User: Which surface does this nanobody cover on its target, a LytR/AlgR family response regulator transcription factor from Aquimarina?

Target: MTQNHIFLKESSSTSKILVHIGNEHIAVDINDIIKCEADGNYSLFTASNKSTYLVSKSLKYYEGLLSKKGFFRANRSTLININQIHSIYKKEAITLSNKERIVVSIRNKPKLIELIKSLS

Starting nanobody: EVQLVESGGGLVQPGRSLTLSCAASGFTDYEDFSGWYRQAPGKQRELVAAITYGGAVYADSVKGRFTISRDNAKNSIYLQMNSLRPEDTALYYCARVDNSGRFSTKMVWGQGTQVTVSS

A model of the two together, with the target as the first chain:
């Protein structure tokens, strides 16, 4: 364990979180995260440098942590970084900066509409 | 086109060992996330072991018995399964992240290989 977790407690922005991978907590800049996907009791983070992280907490946990930090739950399995949105198609789907298209669930369409209004 | 092919499954007695293999082709990056998952009848698919940023990760139920490894020269990952138990019976899937896409990152799955542990 390095001093990175101590660094995250300073007055700097809240752009970093600590994630548990194996036996370590690793500092990850949330601005580098494109999406988080459910993987049972784990979450799979996809970063903009194309690295992938398997972290030891569920997507539900990270939805709770990241919703206030610019992340949007698109469907049962996917949490996306609003700052990584390239485009939104017909209030139904989100294209991310890596060009991946994420379908928004029927349950979450009202929240997508509110997101569109907030960004316009 | 990316492909994953699992092999090495079979019927074995409790306490015995098996090695699963997963050969990958068509990927441009063989060093990103790779893992083994399993699905028993009537249960959800679950992670068994993965090689990810930060090292190897194992489900609690297999720690100390299973070992994941990677051979980049053969573009393959392996799962050494020791001290097998009846509860390890499942269809085992290999998975890798495909970062080759100019447009997307996605998880790619093999067809699976059956492991049955029975006396």
């Amino acid at each position: 364990m390095t001093q990175n977790h101590i660094f995250l407690k300073e007055s700097s922005s809240t752009s970093k979180i600590l994630v548990h991978i194996g036996n370590e907590h690793i500092a990850v800049d949330i601005n580098d995260i494109i999406k988080c996907e459910a993987d049972g009791n784990y979450s799979l983070f996809t970063a903009s440098n194309k690295s992938t992280y398997l972290v030891s907490k569920s997507l539900k946990y990270y939805e709770g942590l990241l919703s206030k930090k610019g992340f949007f739950r698109a469907n049962r399995s996917t949490l996306i970084n609003i700052n990584q949105i390239h485009s939104i198609y017909k209030k139904e789907a989100i294209t991310l900066s890596n060009k991946e298209r994420i379908v928004v669930s029927i349950r979450n369409k009202p929240k997508l509409i509110e997101l569109i209004k907030s960004l316009s | 086109e990316v492909q994953l092919v699992e092999s090495g499954g079979g019927l074995v007695q409790p306490g015995r060992s098996l090695t699963l293999s997963c050969a990958a082709s068509g990927f441009t990056d063989y060093e990103d996330f790779s893992g083994w998952y399993r699905q028993a009848p009537g249960k959800q698919r679950e992670l068994v072991a993965a090689i990810t940023y930060g090292g190897a990760v194992y489900a609690d139920s297999v720690k100390g018995r299973f070992t994941i490894s990677r051979d980049n020269a053969k573009n393959s990952i392996y799962l050494q399964m020791n001290s097998l138990r009846p509860e390890d019976t499942a269809l085992y899937y290999c998975a890798r992240v495909d970062n080759s896409g100019r447009f997307s990152t996605k998880m790619v799955w093999g067809q699976g290989t059956q492991v049955t542990v029975s006396s």

Expert: It covers mostly beta strands, where leucines and tyrosines lie among polar and charged residues. All structures and binding outcomes here are computed predictions, not measurements. Numbering runs sequentially along each chain, and residues belong to the nanobody unless marked as the target's.

User: What does Asp32→Gly/Val97→Ala/Asn99→Asp do?

Expert: Asp32 in CDR1 hydrogen-bonds to target Thr52. In CDR3, Val97 touches that threonine and Asn99 bonds to target Lys50's backbone. The candidate is predicted to bind worse. It has no reliable pose, and no single change can be blamed.

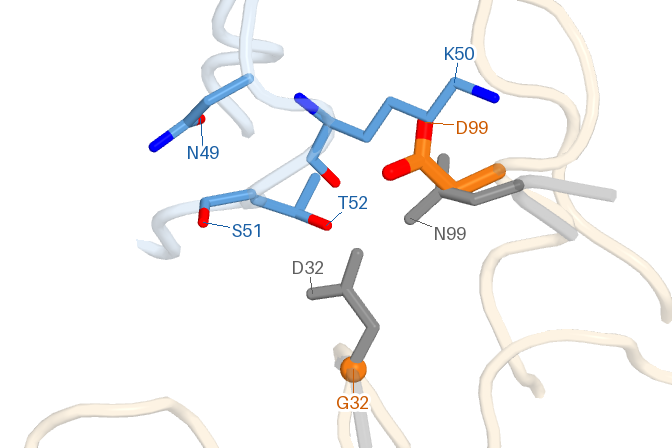
Asn99→Asp/Asp32→Gly overlaid near target Lys50 and Thr52, with old side chains gray, new ones orange and target residues blue. Here and below, any dashes link polar atoms that lie close in one sampled model; the discussion ignores those that don't recur across predictions.

User: And Thr52→Ser/Gly101→Ser?

Expert: Thr52 in CDR2 bonds to the backbone of target Thr52 and Leu54 and rests against that leucine; CDR3's Gly101 grazes target Lys50. The pair is expected to hurt. Placement is uncertain, but threonine's methyl group may be missed.

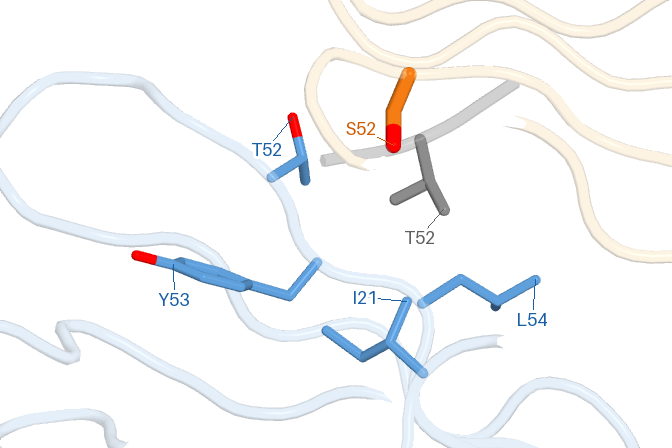
Thr52→Ser overlaid near target Thr52 and Leu54.

User: What about Phe33→Val/Thr52→Pro?

Expert: Phe33 in CDR1 covers target Leu44 and Leu54, while Thr52 supplies those backbone bonds. Binding is less likely, by the model. No dependable pose emerges, though valine offers less nonpolar surface and proline cannot donate hydrogen bonds.

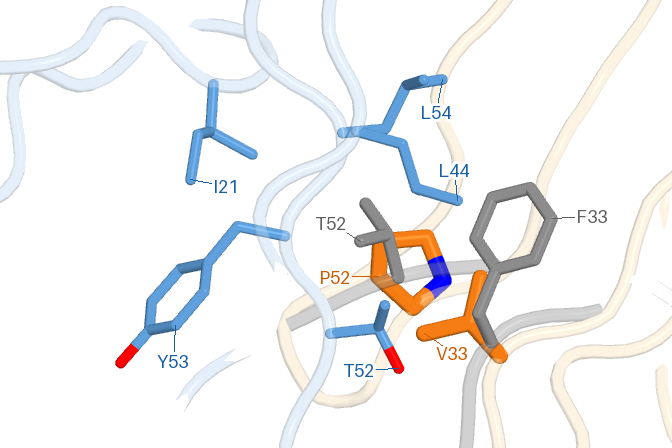
Thr52→Pro/Phe33→Val overlaid near target Leu44 and Leu54.

User: Tyr53→Arg alone?

Expert: This CDR2 ring lies against target Ile26 and Tyr53. Replacing it is predicted to diminish binding. Arginine's contacts are unresolved, but its charge probably suits those hydrophobic neighbours poorly.

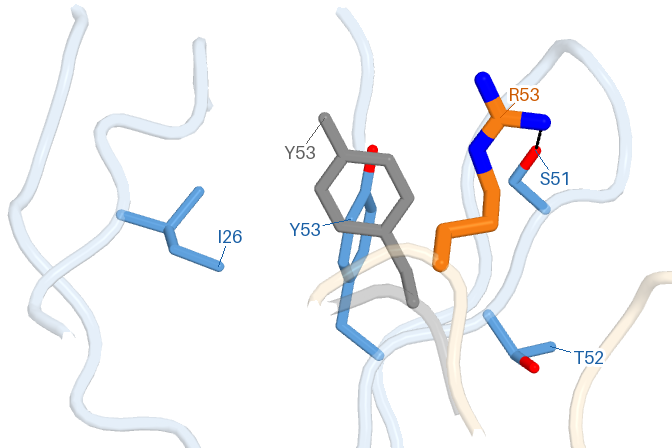
Tyr53→Arg beside target Ile26 and Tyr53.

User: How does Phe33→Glu fare?

Expert: It removes the ring from target Leu44 and Leu54, and is expected to hurt. The pose is unreliable, although burying a carboxylate against leucines is plausibly costly.

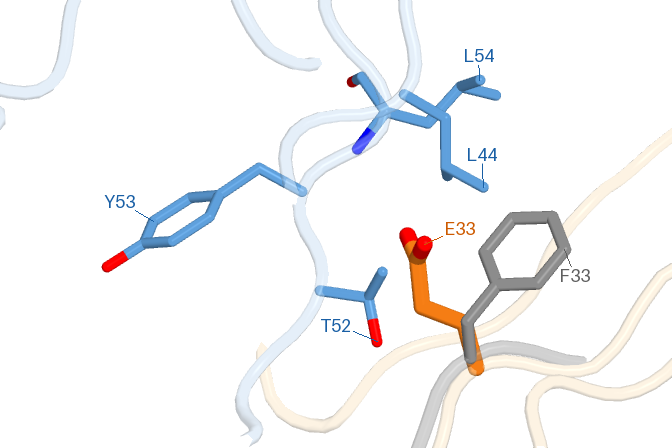
Phe33→Glu overlaid near target Leu44 and Leu54.

User: And Asp32→Thr?

Expert: Asp32 bonds to both backbone and side chain of target Thr52. This candidate is predicted to bind better and becomes the parent, the design that further changes build on. Thr32 only brushes that threonine, and Asn99 loses its backbone bond, so the contacts don't explain the gain.

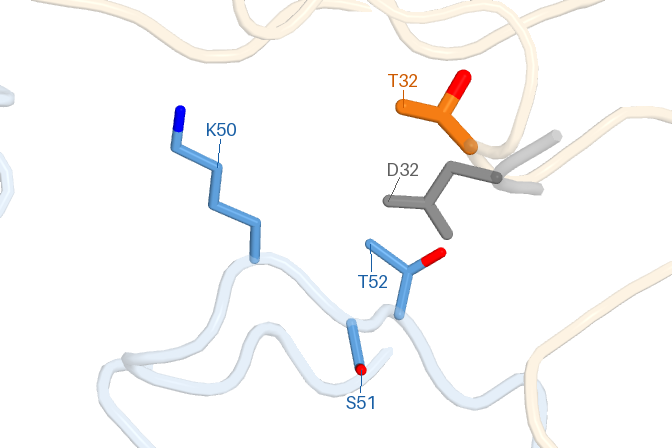
Asp32→Thr beside target Ser51 and Thr52.

User: What comes of Thr32→Asp/Asn99→Gln/Thr105→His?

Expert: The parent's contacts here are faint: Thr32 with target Thr52, Asn99 with target Lys50, and CDR3's Thr105 with target Lys35, Asn98 and Glu100. Predicted binding is about unchanged, so the parent stays. Asp32 and Gln99 restore hydrogen bonds to target Thr52 and Lys50, and His105 meets target Thr46, without evident net benefit.

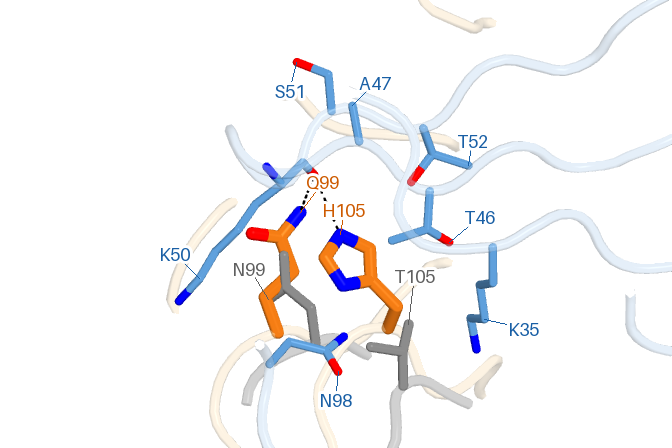
Thr105→His/Asn99→Gln near target Thr46 and Lys50.

User: And Thr32→Asp/Asn99→Gln/Met107→Lys?

Expert: Thr32 and Asn99 make those same light contacts, and Met107 in CDR3 has no steady partner. The combination is predicted to boost binding and is carried forward. Asp32 and Gln99 bond as in the previous candidate, Gly54 gains a backbone bond to target Thr52, and Lys107 forms a salt bridge with target Asp39. That charge pairing may help, but no candidate isolates it.

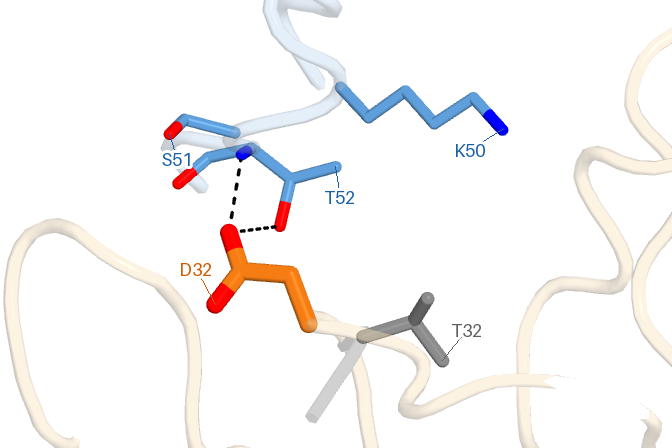
Thr32→Asp beside target Ser51 and Thr52.

User: What about Asp32→Trp/Thr52→Asp?

Expert: Asp32 contacts target Ser51 and Thr52, and the nanobody's Thr52 lies along target residues 52 to 54. The candidate is far less likely to bind, by the model. It cannot be placed reliably; added bulk and a relocated charge may disrupt the fit along this strand.

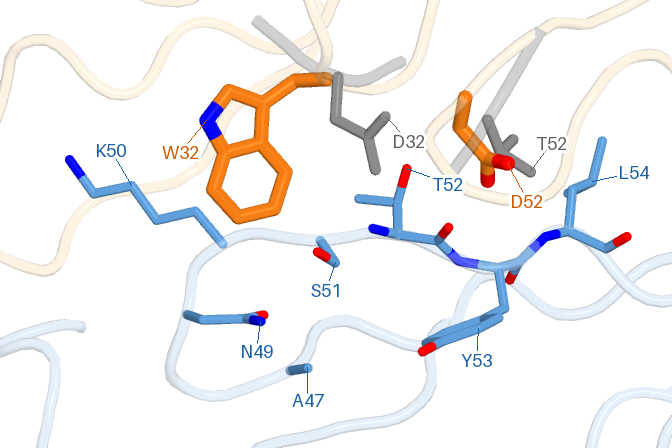
Thr52→Asp/Asp32→Trp overlaid near target Ser51, Thr52 and Leu54.

User: Asp32→Glu/Phe33→Tyr/Gly54→Ser?

Expert: Asp32 and the backbone of CDR2's Gly54 bond to target Thr52, while Phe33 touches target Leu44 and Thr52. These changes are expected to hurt greatly. No trustworthy pose results, but each residue grows, suggesting there is little spare room.

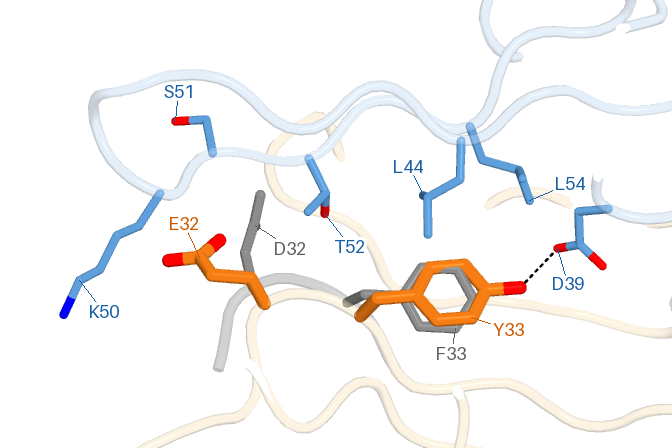
Phe33→Tyr/Asp32→Glu near target Leu44 and Thr52.

User: What does Ala50→Trp do?

Expert: Ala50 in CDR2 just reaches target Leu54. With tryptophan, the nanobody is predicted to bind much worse. Its placement is unclear, but the large ring probably crowds the interface.

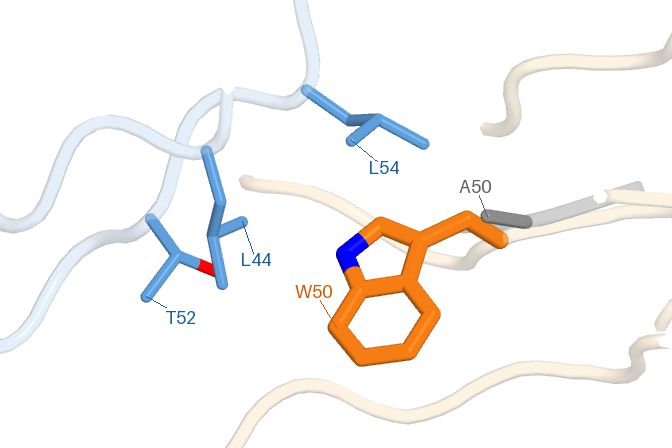
Ala50→Trp near target Leu44 and Leu54.

User: And Asp32→Tyr/Val57→Leu?

Expert: Asp32 bonds to target Thr52, and CDR2's Val57 sits against target Tyr42 and Leu54. The pair is predicted to diminish binding. Tyr32 keeps only target Ser51, Leu57 keeps only target Tyr42, and Gly54 loses its backbone bond. Although Phe33 gains contacts, the larger residues may shift the loops unfavorably.

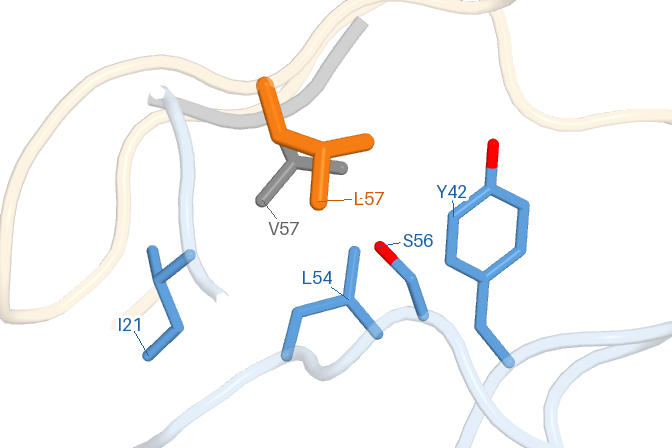
Val57→Leu beside target Tyr42 and Leu54.

User: How about Thr52→Ala/Ser104→Asp?

Expert: Thr52 lines target residues 52 to 54, while CDR3's Ser104 skims target Glu100 and Arg101. This candidate is less likely to bind, by the model. Ala52 makes little contact, Gly54 and Thr105 lose backbone bonds, and Asp104 meets target Glu100. Lost packing or neighbouring negative charges could be responsible.

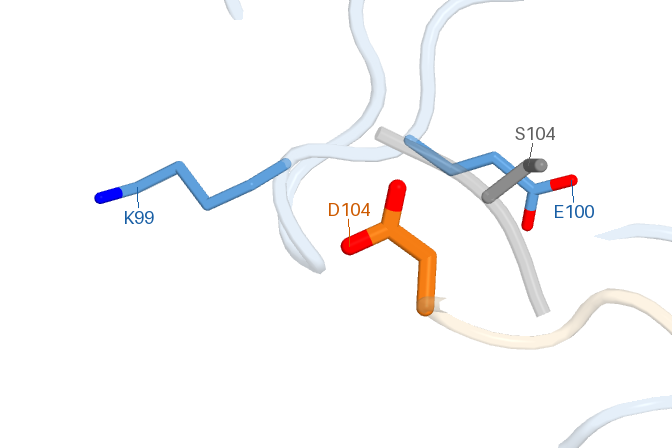
Ser104→Asp near target Lys99 and Glu100.

User: What happens with Val97→Ile/Thr105→His?

Expert: Val97 lightly touches target Leu44, and Thr105 hydrogen-bonds to target Lys35 and Glu100. The changes are expected to help, and both enter the parent. Ile97 still makes slight contact, His105 rests against target Glu100, and Gln99 loses its backbone bond. These contacts offer no clear explanation.

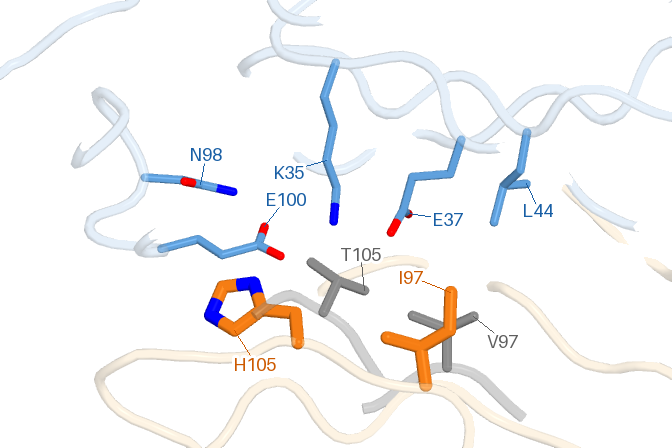
Thr105→His/Val97→Ile near target Leu44 and Glu100.

User: And Tyr30→Gln/Glu31→Asn/Ala50→Leu?

Expert: In CDR1, Tyr30 grazes target Lys50, and Glu31 lies against target Thr46 and Thr52, near the like-charged target Glu100. Ala50 brushes target Leu54. The set is predicted to diminish binding sharply. There is no dependable pose; crowding at position 50 would fit the tryptophan result, but the CDR1 changes may also contribute.

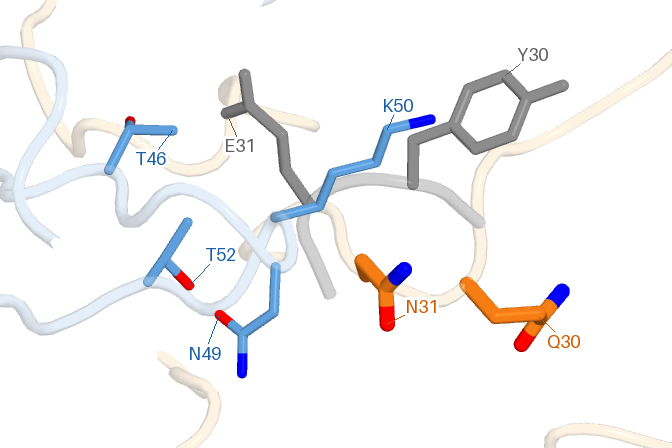
Glu31→Asn/Tyr30→Gln overlaid near target Thr46 and Lys50.

User: What about Ala56→Leu/Arg102→Asn/Phe103→Gly?

Expert: Ala56 in CDR2 skims target Ile21 and Gly22. In CDR3, Arg102 brushes target Lys99 and Glu100, while Phe103 leans on target Arg101 and shares a backbone bond with it. The candidate is more likely to bind, by the model, and becomes the parent. Leu56 stays peripheral and positions 102 and 103 lose steady contact, but Gln99 regains its bond and His105's backbone bonds to target Lys35. Perhaps a more flexible CDR3 settles better.

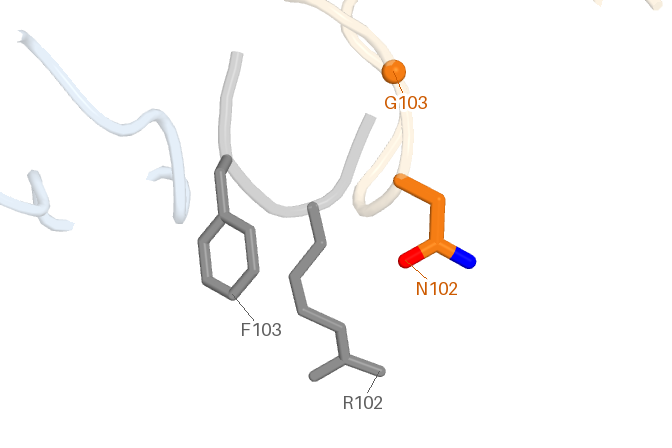
Phe103→Gly/Arg102→Asn, with no target residue close enough to draw.

User: And Leu56→Thr?

Expert: Leu56 only grazes target Ile21 and Gly22. Binding is predicted to stay about level, so leucine remains. Thr56 brushes target Gly22, and the nanobody's Thr52 gains a bond to the target backbone. Position 56 seems too marginal for this swap to matter.

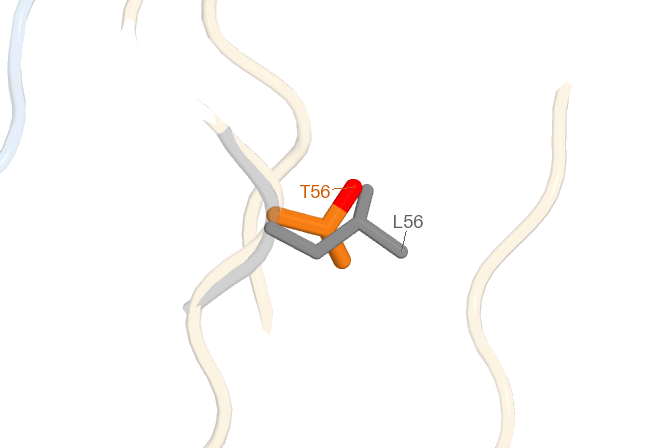
Leu56→Thr, with no target residue close enough to draw.

User: Which design comes out best?

Expert: The current parent is predicted to bind far better than the start, with a confidently modelled interface. It carries Ala56→Leu/Val97→Ile/Asn99→Gln/Arg102→Asn/Phe103→Gly/Thr105→His/Met107→Lys.

Its sequence: EVQLVESGGGLVQPGRSLTLSCAASGFTDYEDFSGWYRQAPGKQRELVAAITYGGLVYADSVKGRFTISRDNAKNSIYLQMNSLRPEDTALYYCARIDQSGNGSHKKVWGQGTQVTVSS

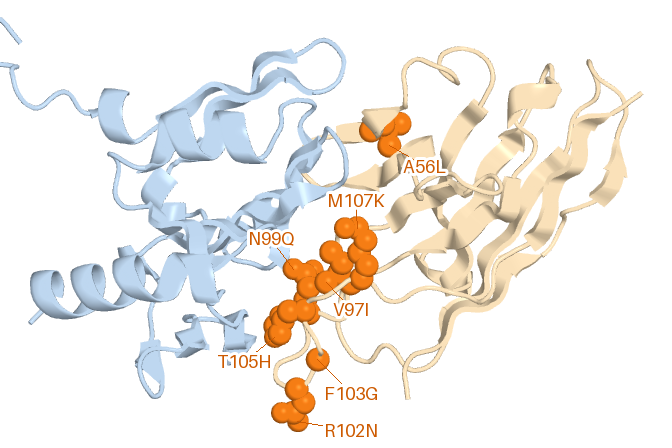
The final complex, with the target pale blue, the nanobody pale orange and side chains differing from the start as orange spheres.

User: So what does this target want from a binder?

Expert: The predictions favor a close fit along the strand around target Thr52, with nanobody Thr52 packing there and backbone bonds from Tyr53 and Gly54. Asp32 adds hydrogen bonds, though threonine also serves in one parent. Hydrophobic side chains cover the neighbouring patch: Phe33 on target Leu44, and Val57 and framework Leu47 on target Tyr42 and Leu54.

Around these, the favored design supplies polar partners: Lys107 and framework Tyr37 for target Asp39, Asp29 and Gln99 for target Lys50, and His105 for target Lys35 and Glu100. Their individual contributions remain untested.

The predictions argue against glutamate at 33, arginine at 53 and bulk at 50. Every candidate replacing nanobody Thr52 or enlarging Asp32 is also predicted to bind worse, although each carries other changes too.